## Starting design

The starting design is a 114-residue nanobody, modelled against an adenylate kinase isoenzyme 6 homolog from Eimeriidae.

Target: MQRRPNILVTGTPGVGKTTFCQQLAEDLDLEHINVGKLISDESLFQEWDDELKCSIFDEDKVADRLNELLSSGGKLVDFHSCDFMEPSWFALVFVLRAETHIIYDRLAARHYSESKIQENVQSEIFQVLLDEATETFGEEKVTQLQSNVMDDLTTNIAVATQKYQAALGVACGQ

Starting nanobody: QVQLVETGGGLVQPGGSLRLSCTASGFTRRRSVRTWYRQAPGKQRELVAVITSKLGITNYTDSVRGRFTISRDNTKNMVYLQMNSLKPEDTAVYYCNVYGSGSWGQGTQVTVSS

Backbone model:
């Protein structure tokens, strides 16, 4: 069985997941799966409320679809929720973090409402995604990455590349 | 859809206690991070307490730490907020929420006054 490792990248909206994932997927020749886009493209919403479907995804449908997509390996999954995911899907999990004023500014530039920005800033202060990732996947799979400035991107790619190569060696050693 | 019902609010004197309850329905097969928020008149809604999905790790905003306790009963799909040593500044409408759901209930009013 020669399946390349899968990677999860998670974090509060505004930490810079998309930029990191785009660069890392290109560098490592991984297929980037943006789960937010997947949910929209495949209508993975709860079926009892069509008027709320854009804001309420169906965890079972998403989990079933991810289980199918991840079976072949070599995927980089990008999402802001991970408590419904299976630990066995990923060899590596990266949780991107950012200072609250940086999250505020990035979400403001995306024209988020003040209410939505505050929800995400408070979520980051409470470490919601870090705690859920650690609980779901275990400390050994989770790497915290600071994503505040452009130099962080270079550093983070280097760290992720090193960890991926180590994981690839284990997967290929069968 | 996720349906959220908060109960247990009321009028209480400073130093008193209340226990809020939250029923959520419309979940699929997994537990999610559960939260309590509050909103005082003329203020933005603020996150008050969080409890994680599996191990039940809790976190609180500083103004309530040591006075409020979030807990959950997964067999009944209930989340609670025990509020002790209540102060007038705790007066607000309290909302429970499933993290990431975007759905809100009507909330329950807590009023702390003599």
């Amino acid at each position: 069985m020669q399946r390349r490792p899968n990677i999860l990248v998670t974090g509060t909206p505004g930490v810079g997941k998309t930029t990191f994932c785009q660069q890392l997927a290109e560098d490592l020749d991984l297929e980037h799966i943006n789960v937010g886009k997947l949910i929209s493209d495949e209508s993975l919403f709860q079926e009892w409320d069509d008027e709320l479907k854009c804001s309420i995804f169906d965890e079972d449908k998403v989990a079933d679809r991810l289980n199918e997509l991840l079976s072949s390996g070599g995927k980089l999954v990008d999402f802001h929720s991970c408590d419904f995911m299976e630990p066995s899907w990923f060899a590596l999990v990266f949780v991107l973090r950012a200072e609250t004023h940086i999250i505020y500014d990035r979400l403001a530039a995306r024209h988020y409402s003040e209410s939505k920005i505050q929800e995400n800033v408070q979520s980051e202060i409470f470490q919601v995604l870090l705690d859920e990732a650690t609980e779901t996947f275990g400390e050994e799979k989770v790497t915290q990455l600071q994503s505040n400035v452009m130099d962080d991107l270079t550093t983070n790619i280097a760290v992720a590349t090193q960890k991926y190569q180590a994981a690839l060696g284990v997967a290929c050693g069968q | 859809q996720v349906q959220l019902v908060e109960t247990g609010g009321g009028l209480v004197q400073p130093g008193g206690s209340l226990r809020l309850s939250c029923t959520a329905s419309g979940f699929t097969r997994r537990r999610s991070v559960r939260t309590w928020y509050r909103q005082a008149p003329g203020k933005q809604r603020e996150l008050v307490a969080v409890i994680t999905s599996k191990l039940g790790i809790t976190n609180y905003t500083d103004s309530v730490r040591g006075r409020f306790t979030i807990s959950r009963d997964n067999t009944k799909n209930m989340v609670y907020l025990q509020m002790n040593s209540l102060k007038p500044e705790d007066t607000a409408v309290y909302y429970c929420n499933v993290y990431g759901s975007g759905s809100w209930g009507q909330g329950t009013q807590v009023t702390v006054s003599s």

Residues are numbered sequentially along each chain, not by an antibody scheme. Nothing here is measured; all structures and effects on binding are computed predictions.

The nanobody sits on a surface where acidic residues flank a hydrophobic patch. In CDR1, Arg29 forms a salt bridge with target Asp60, while Val33 hydrogen-bonds through its backbone to target Asp83 and rests against Val128 and Glu132. CDR2 residues 52 to 55 gather around the target helix carrying Asp131, Glu132 and Glu135. Framework Leu47 and CDR2 residues Val50 and Asn59 meet target Phe126, and Tyr99 in CDR3 reaches target Ser123, Val128 and Leu129.

## Mutant 1: S53Y

S53Y, in CDR2, greatly improves predicted binding. Ser53 hydrogen-bonds to target Glu132 through both side chain and backbone, whereas Tyr53 makes a backbone hydrogen bond to target Glu135. Binder Ser32 also settles against target Asp83. The ring has no steady contact of its own, so the benefit may come from reseating the loops, though the contacts do not explain its size. This becomes the working design.

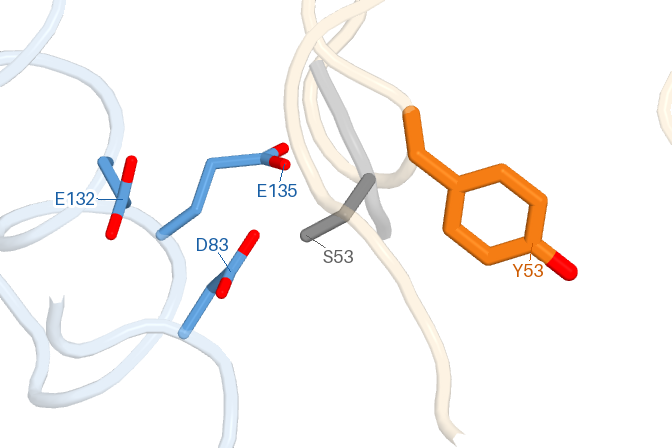
S53Y near target Asp83, Glu132 and Glu135, with the old side chain gray, the new one orange and target residues blue. Throughout, dashed lines are the polar contacts of just the one model drawn; the text goes by what most predictions agree on, which may be fewer bonds.

## Mutant 2: R31H

With R31H in CDR1, predicted binding is essentially unchanged. Arg31 forms a salt bridge with target Glu59, while the shorter, mostly neutral histidine only grazes target Asp83. That salt bridge appears dispensable, perhaps because water competes well for the charges. The working design keeps Arg31.

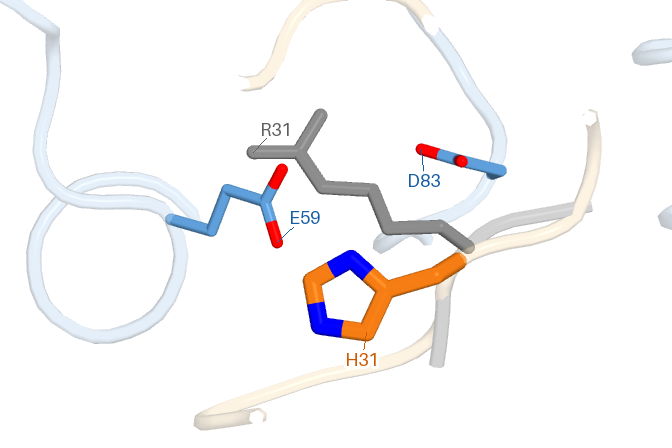
R31H with target Glu59 and Asp83.

## Mutant 3: N59W

N59W, in CDR2, is expected to hurt badly. Asn59 lies against target Phe126 and hydrogen-bonds to its backbone. With tryptophan, the complex cannot be placed with confidence, so its new contacts are unknown. A broad, rigid ring may be hard to accommodate here, even beside an aromatic partner. The change is dropped.

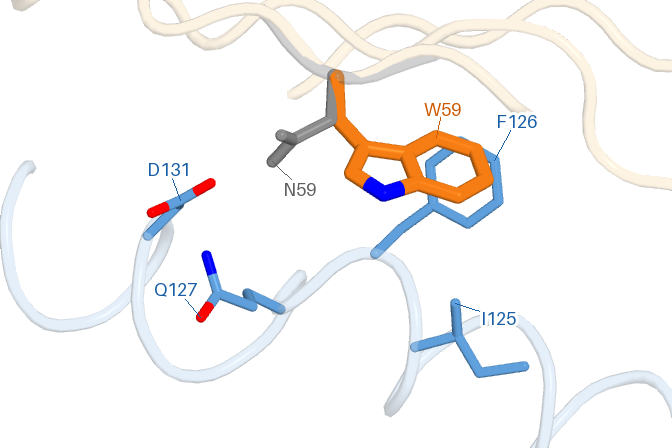
N59W laid onto the earlier design's pose, near target Phe126, Gln127 and Asp131.

## Mutant 4: S32D

Predicted binding is reduced by S32D in CDR1. Ser32 nestles against target Asp83 and hydrogen-bonds to it through the backbone, but Asp32 hardly reaches it. Binder Arg29 also shifts, trading target Asp60 and Phe84 for Glu59, Ser81 and Asp83. A larger side chain probably disturbs the close approach, and a negative charge is an awkward neighbour for Asp83. Ser32 stays.

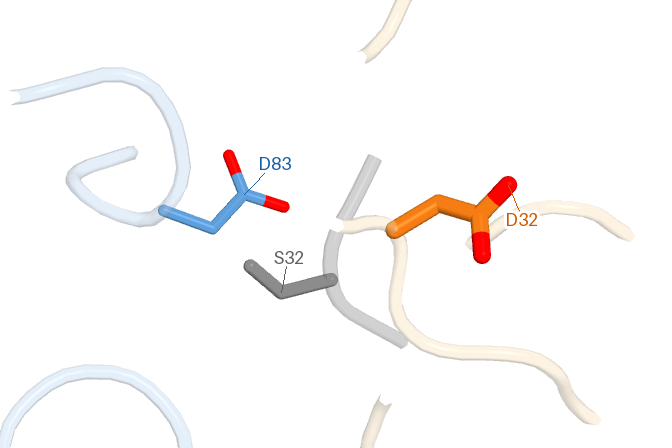
S32D beside target Asp83, with the old binder laid onto the new pose.

## Mutant 5: T52F

T52F, in CDR2, sharply reduces predicted binding. Thr52 fits against target Asp131 and Glu135, and its hydroxyl hydrogen-bonds to Glu135. The phenylalanine mutant yields no reliable arrangement of the two proteins. Losing the hydroxyl and pushing a bulky nonpolar ring toward two carboxylates could both contribute. It is discarded.

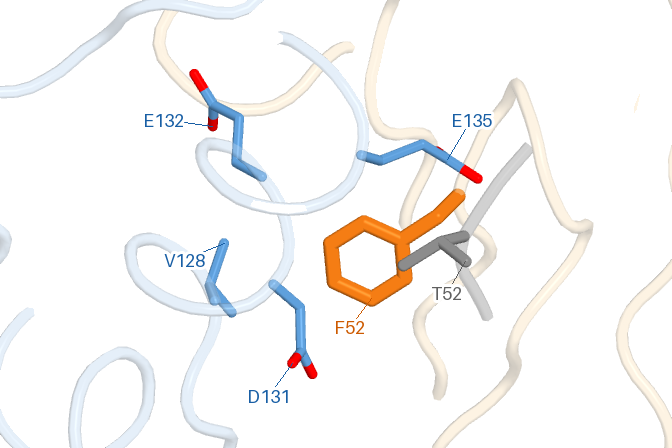
T52F among target Val128, Asp131, Glu132 and Glu135.

## Mutant 6: T52V

At the same position, T52V is expected to hurt. Valine has nearly the shape of threonine, with a methyl in place of the hydroxyl. It still touches target Glu135 but loses the hydrogen bond and the contact with Asp131. This suggests that matching the size is not enough and that the hydroxyl matters. Thr52 is retained.

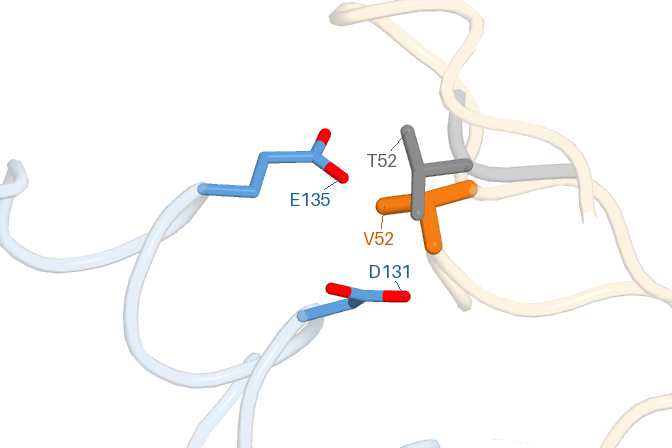
T52V with target Asp131 and Glu135.

## Mutant 7: S101A

S101A in CDR3 leaves predicted binding about where it was. Ser101 only brushes target Ile56, and alanine has no consistent partner. The position seems too peripheral for its hydroxyl to count. The working design stays as it is.

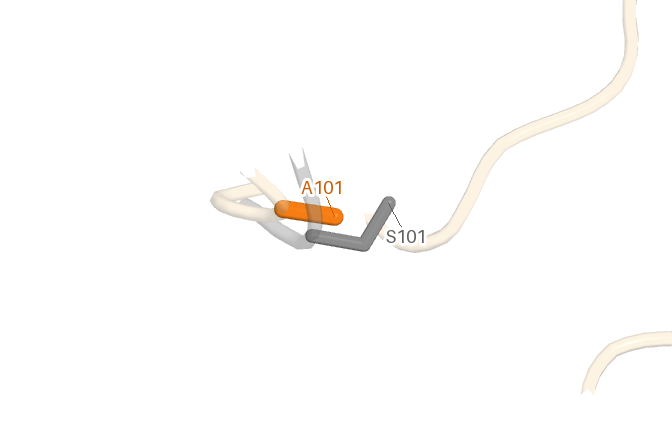
S101A, with no target residue close enough to be drawn.

## Mutant 8: S32L

Back in CDR1, S32L reduces predicted binding. Leucine gives up the backbone hydrogen bond to target Asp83 and scarcely touches that residue. A new hydrogen bond from binder Thr28 to target Glu59 does not compensate. Since leucine is uncharged, bulk looks like a problem shared with aspartate. The change is not kept.

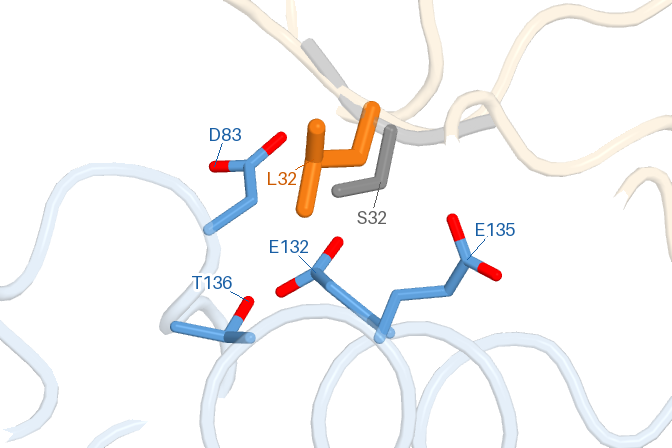
S32L near target Asp83, Glu132, Glu135 and Thr136.

## Mutant 9: S32R

S32R is also expected to hurt. Arg32 gains a salt bridge with target Glu59 but loses serine's contacts with Asp83, and binder Arg30 replaces Arg29 against target Phe84. Acidic, hydrophobic and basic replacements all cost the same backbone bond, suggesting that a close approach to Asp83 is worth more than a complementary charge. Serine remains.

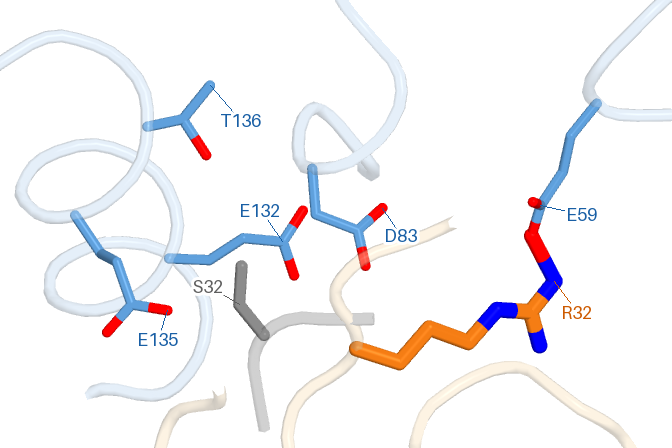
S32R with target Glu59, Asp83, Glu132 and Glu135.

## Mutant 10: N59R

Predicted binding is strongly improved by N59R in CDR2. Arg59 gives up asparagine's hydrogen bond to the backbone of target Phe126, but still lies against that residue, extends along Gln127 and forms a salt bridge with Asp131. Unlike tryptophan, arginine is slender and flexible, which probably lets it follow the surface and deliver its charge to the acid.

Elsewhere, binder Arg30 gains a salt bridge and Arg31 a backbone hydrogen bond to target Asp83, while binder Tyr99 loses its hydrogen bond to target Ser123. The working design now carries S53Y and N59R.

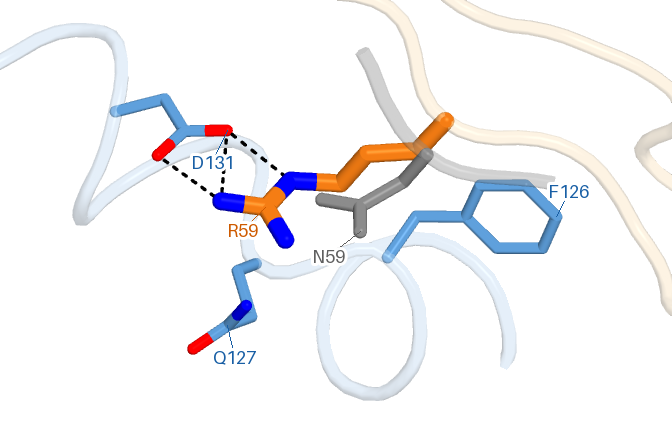
N59R with target Phe126, Gln127 and Asp131.

## Mutant 11: V50M

V50M, in CDR2, makes no appreciable difference to predicted binding. Methionine keeps valine's contact with target Phe126 and also reaches Asp131. In CDR1, Arg31 gains salt bridges with target Glu59 and Asp83, while Thr28, Arg29 and Arg30 each lose a contact. Either hydrophobic side chain seems adequate for covering Phe126. Val50 is kept.

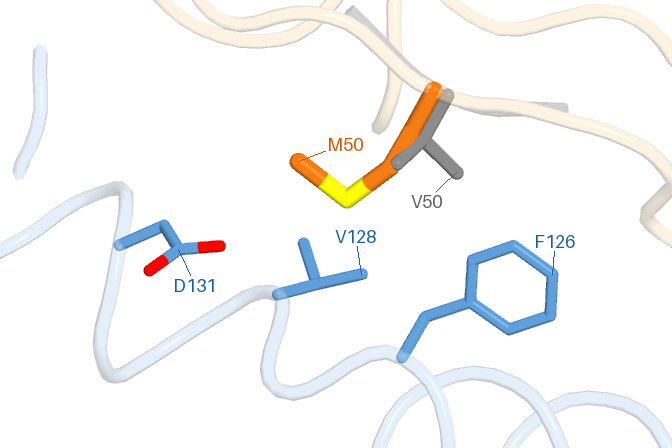
V50M near target Phe126, Val128 and Asp131.

## Mutant 12: Y99P

Y99P in CDR3 is expected to hurt. Tyr99 spans target Ser123, Val128 and Leu129, whereas proline reaches only Val128. Binder residues 28 to 30 also lose contacts, although Arg31 gains a salt bridge with target Glu59. Poorer coverage of the hydrophobic patch is a likely cause, and proline may also constrain the loop. Tyr99 stays.

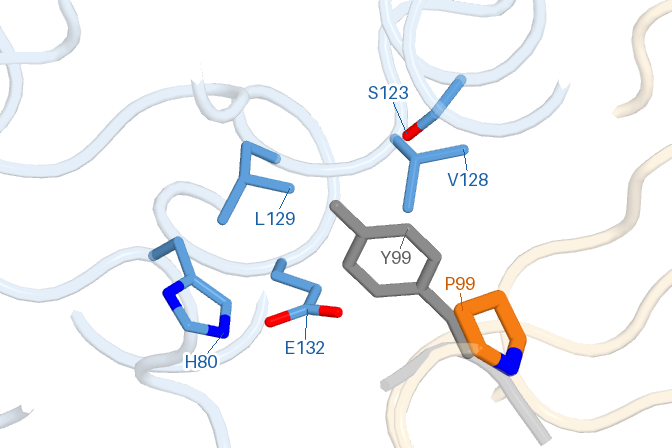
Y99P near target Ser123, Val128 and Leu129.

## Mutant 13: T52V with Arg59 present

Repeated on the current working design, T52V reduces predicted binding by a large margin. Valine now touches both target Asp131 and Glu135, yet still cannot hydrogen-bond to Glu135. Binder Arg30 and Arg31 lose their polar links to target Asp83, and new hydrogen bonds from binder Arg29, Arg59 and Tyr99 do not make up for the losses. With local packing preserved, the case for the hydroxyl grows stronger. Threonine stays.

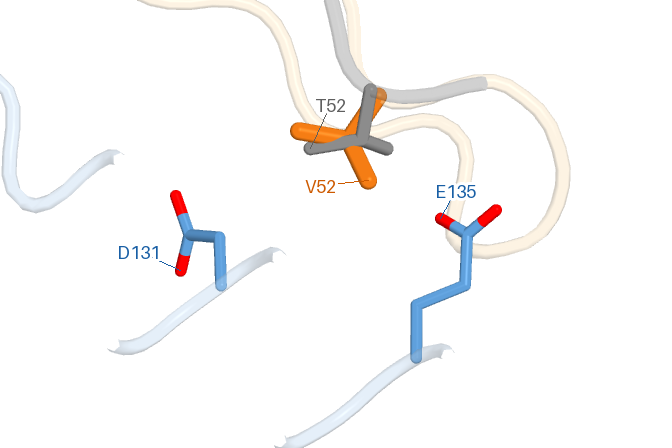
T52V in the Arg59 background, with target Asp131 and Glu135.

## Mutant 14: S32G

S32G in CDR1 is expected to help. Glycine loses serine's side-chain hydrogen bond to target Asp83 but keeps the backbone one, which all three larger replacements lost. Binder Arg30 gains contact with target Phe57 and a backbone hydrogen bond to Glu59, and binder Arg59 now hydrogen-bonds to the backbone of target Phe126. Framework Arg45 loses a backbone bond to target Gln122.

Glycine's small size and backbone freedom plausibly let the loop settle more snugly. S32G joins the working design.

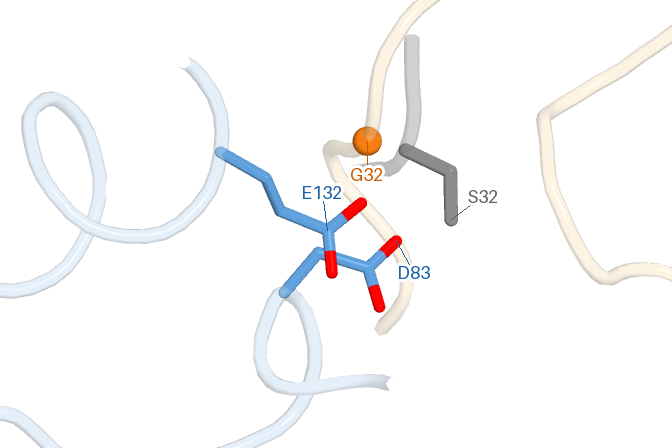
S32G beside target Asp83 and Glu132.

## Mutant 15: R30F

With R30F in CDR1, predicted binding is reduced. Arg30 lies against target Phe57, Glu59 and Asp83, hydrogen-bonds to Ser81 and, through its backbone, to Glu59, and forms a salt bridge with Asp83. Phenylalanine keeps only a glancing contact with Glu59, and binder Thr28 loses its hydrogen bonds to that residue. A nonpolar ring apparently cannot replace arginine's reach and charge. The change is rejected.

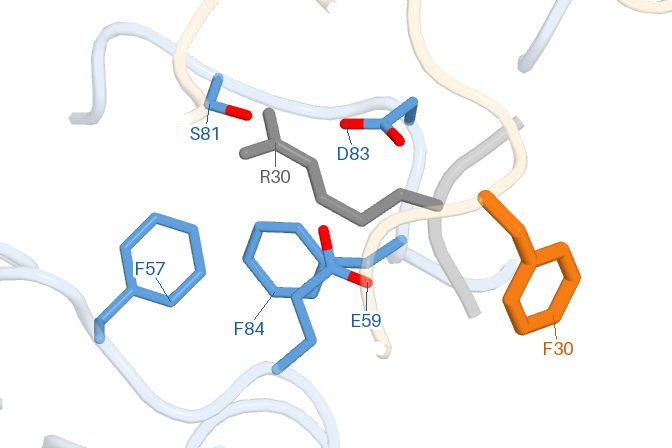
R30F among target Phe57, Glu59, Ser81, Asp83 and Phe84.

## Mutant 16: Y53R

Y53R, in CDR2, is expected to hurt. Both residues make the same backbone hydrogen bond to target Glu135, and arginine finds no salt bridge despite the nearby acids. Binder Arg31 swaps its bond to target Asp83 for one to the backbone of Met85. Tyrosine may support the loop's shape better than serine or arginine, but the direct contacts leave this unresolved. Tyr53 is retained.

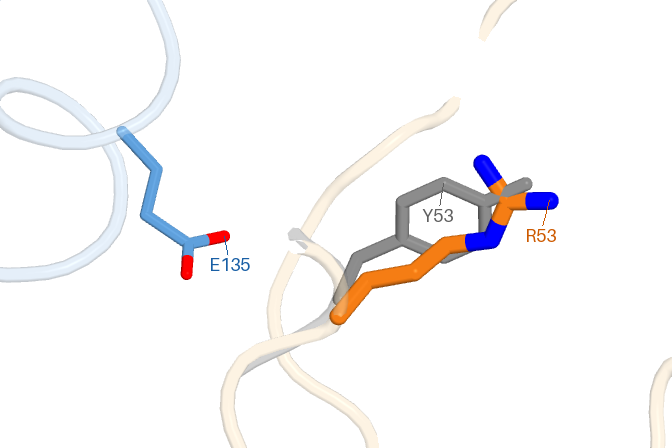
Y53R beside target Glu135.

## Mutant 17: Y99I

Predicted binding is reduced by Y99I in CDR3. Like proline, isoleucine holds on to target Val128 but misses Ser123 and Leu129. The same loss without proline's backbone constraint suggests that tyrosine's reach and broad ring matter more than hydrophobicity alone. The working design keeps Tyr99.

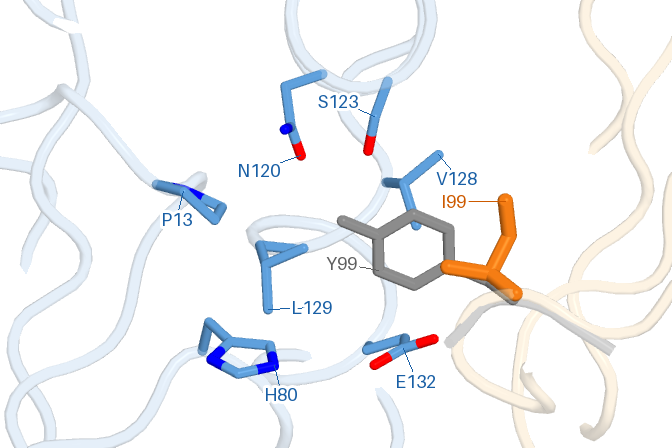
Y99I near target Ser123, Val128 and Leu129.

## Mutant 18: K54D

K54D, in CDR2, is expected to hurt. Aspartate preserves lysine's packing and backbone hydrogen bond with target Glu135, but places a negative charge close to that carboxylate. With the other contacts intact, repulsion is the likeliest explanation. Lys54 stays.

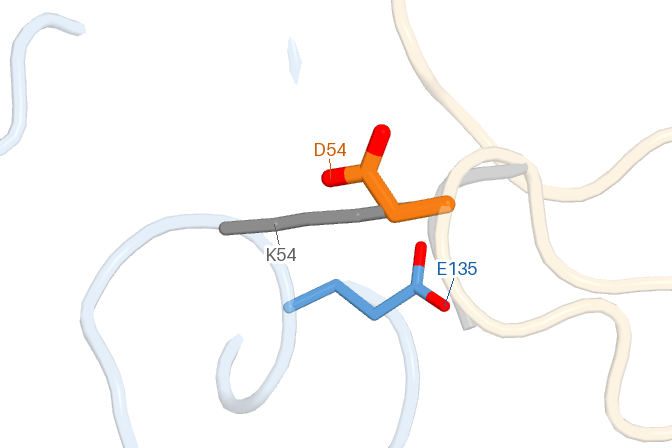
K54D beside target Glu135.

## Final design

The best design carries S32G, S53Y and N59R. Its predicted binding is greatly improved over the start, and its interface is modelled with confidence.

Final nanobody: QVQLVETGGGLVQPGGSLRLSCTASGFTRRRGVRTWYRQAPGKQRELVAVITYKLGITRYTDSVRGRFTISRDNTKNMVYLQMNSLKPEDTAVYYCNVYGSGSWGQGTQVTVSS

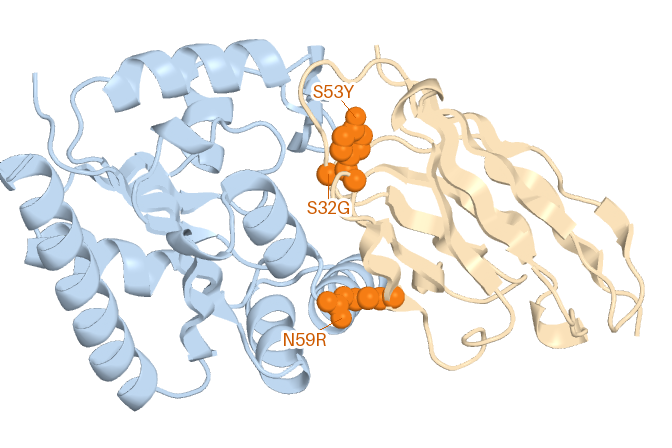
The final complex, with the target pale blue, the nanobody pale orange and the side chains that differ from the start as orange spheres.

## What this target wants

The predictions favor a binder that covers the hydrophobic patch and meets the acids on either side with hydrogen bonds and well-placed positive charges. On the patch, binder Leu47 and a hydrophobic residue at 50, valine or methionine, cover target Phe126. Tyrosine at 99 spans target Ser123, Val128 and Leu129, which the shorter replacements cannot do.

In CDR1, the models prefer arginine at 30 and glycine at 32, with the backbone close to target Asp83. Binder Arg29 adds salt bridges to target Asp60, Asp64 and Glu86, though its contribution is untested. In CDR2, they favor threonine's hydroxyl at 52, tyrosine at 53 and lysine over aspartate at 54, with the backbone of residues 53 to 55 bonding to target Glu135. Arginine at 59 links target Phe126 to Asp131. Binder positions 31 and 101 tolerate the changes tried.

The predictions argue against anything larger than serine at 32, nonpolar residues at 30 or 52, tryptophan at 59 and acids beside the target's carboxylates. Positive charge alone is not enough: arginine is expected to help at 59 but hurt at 32 and 53, so it appears useful only where the loop can accommodate it and present it to a partner.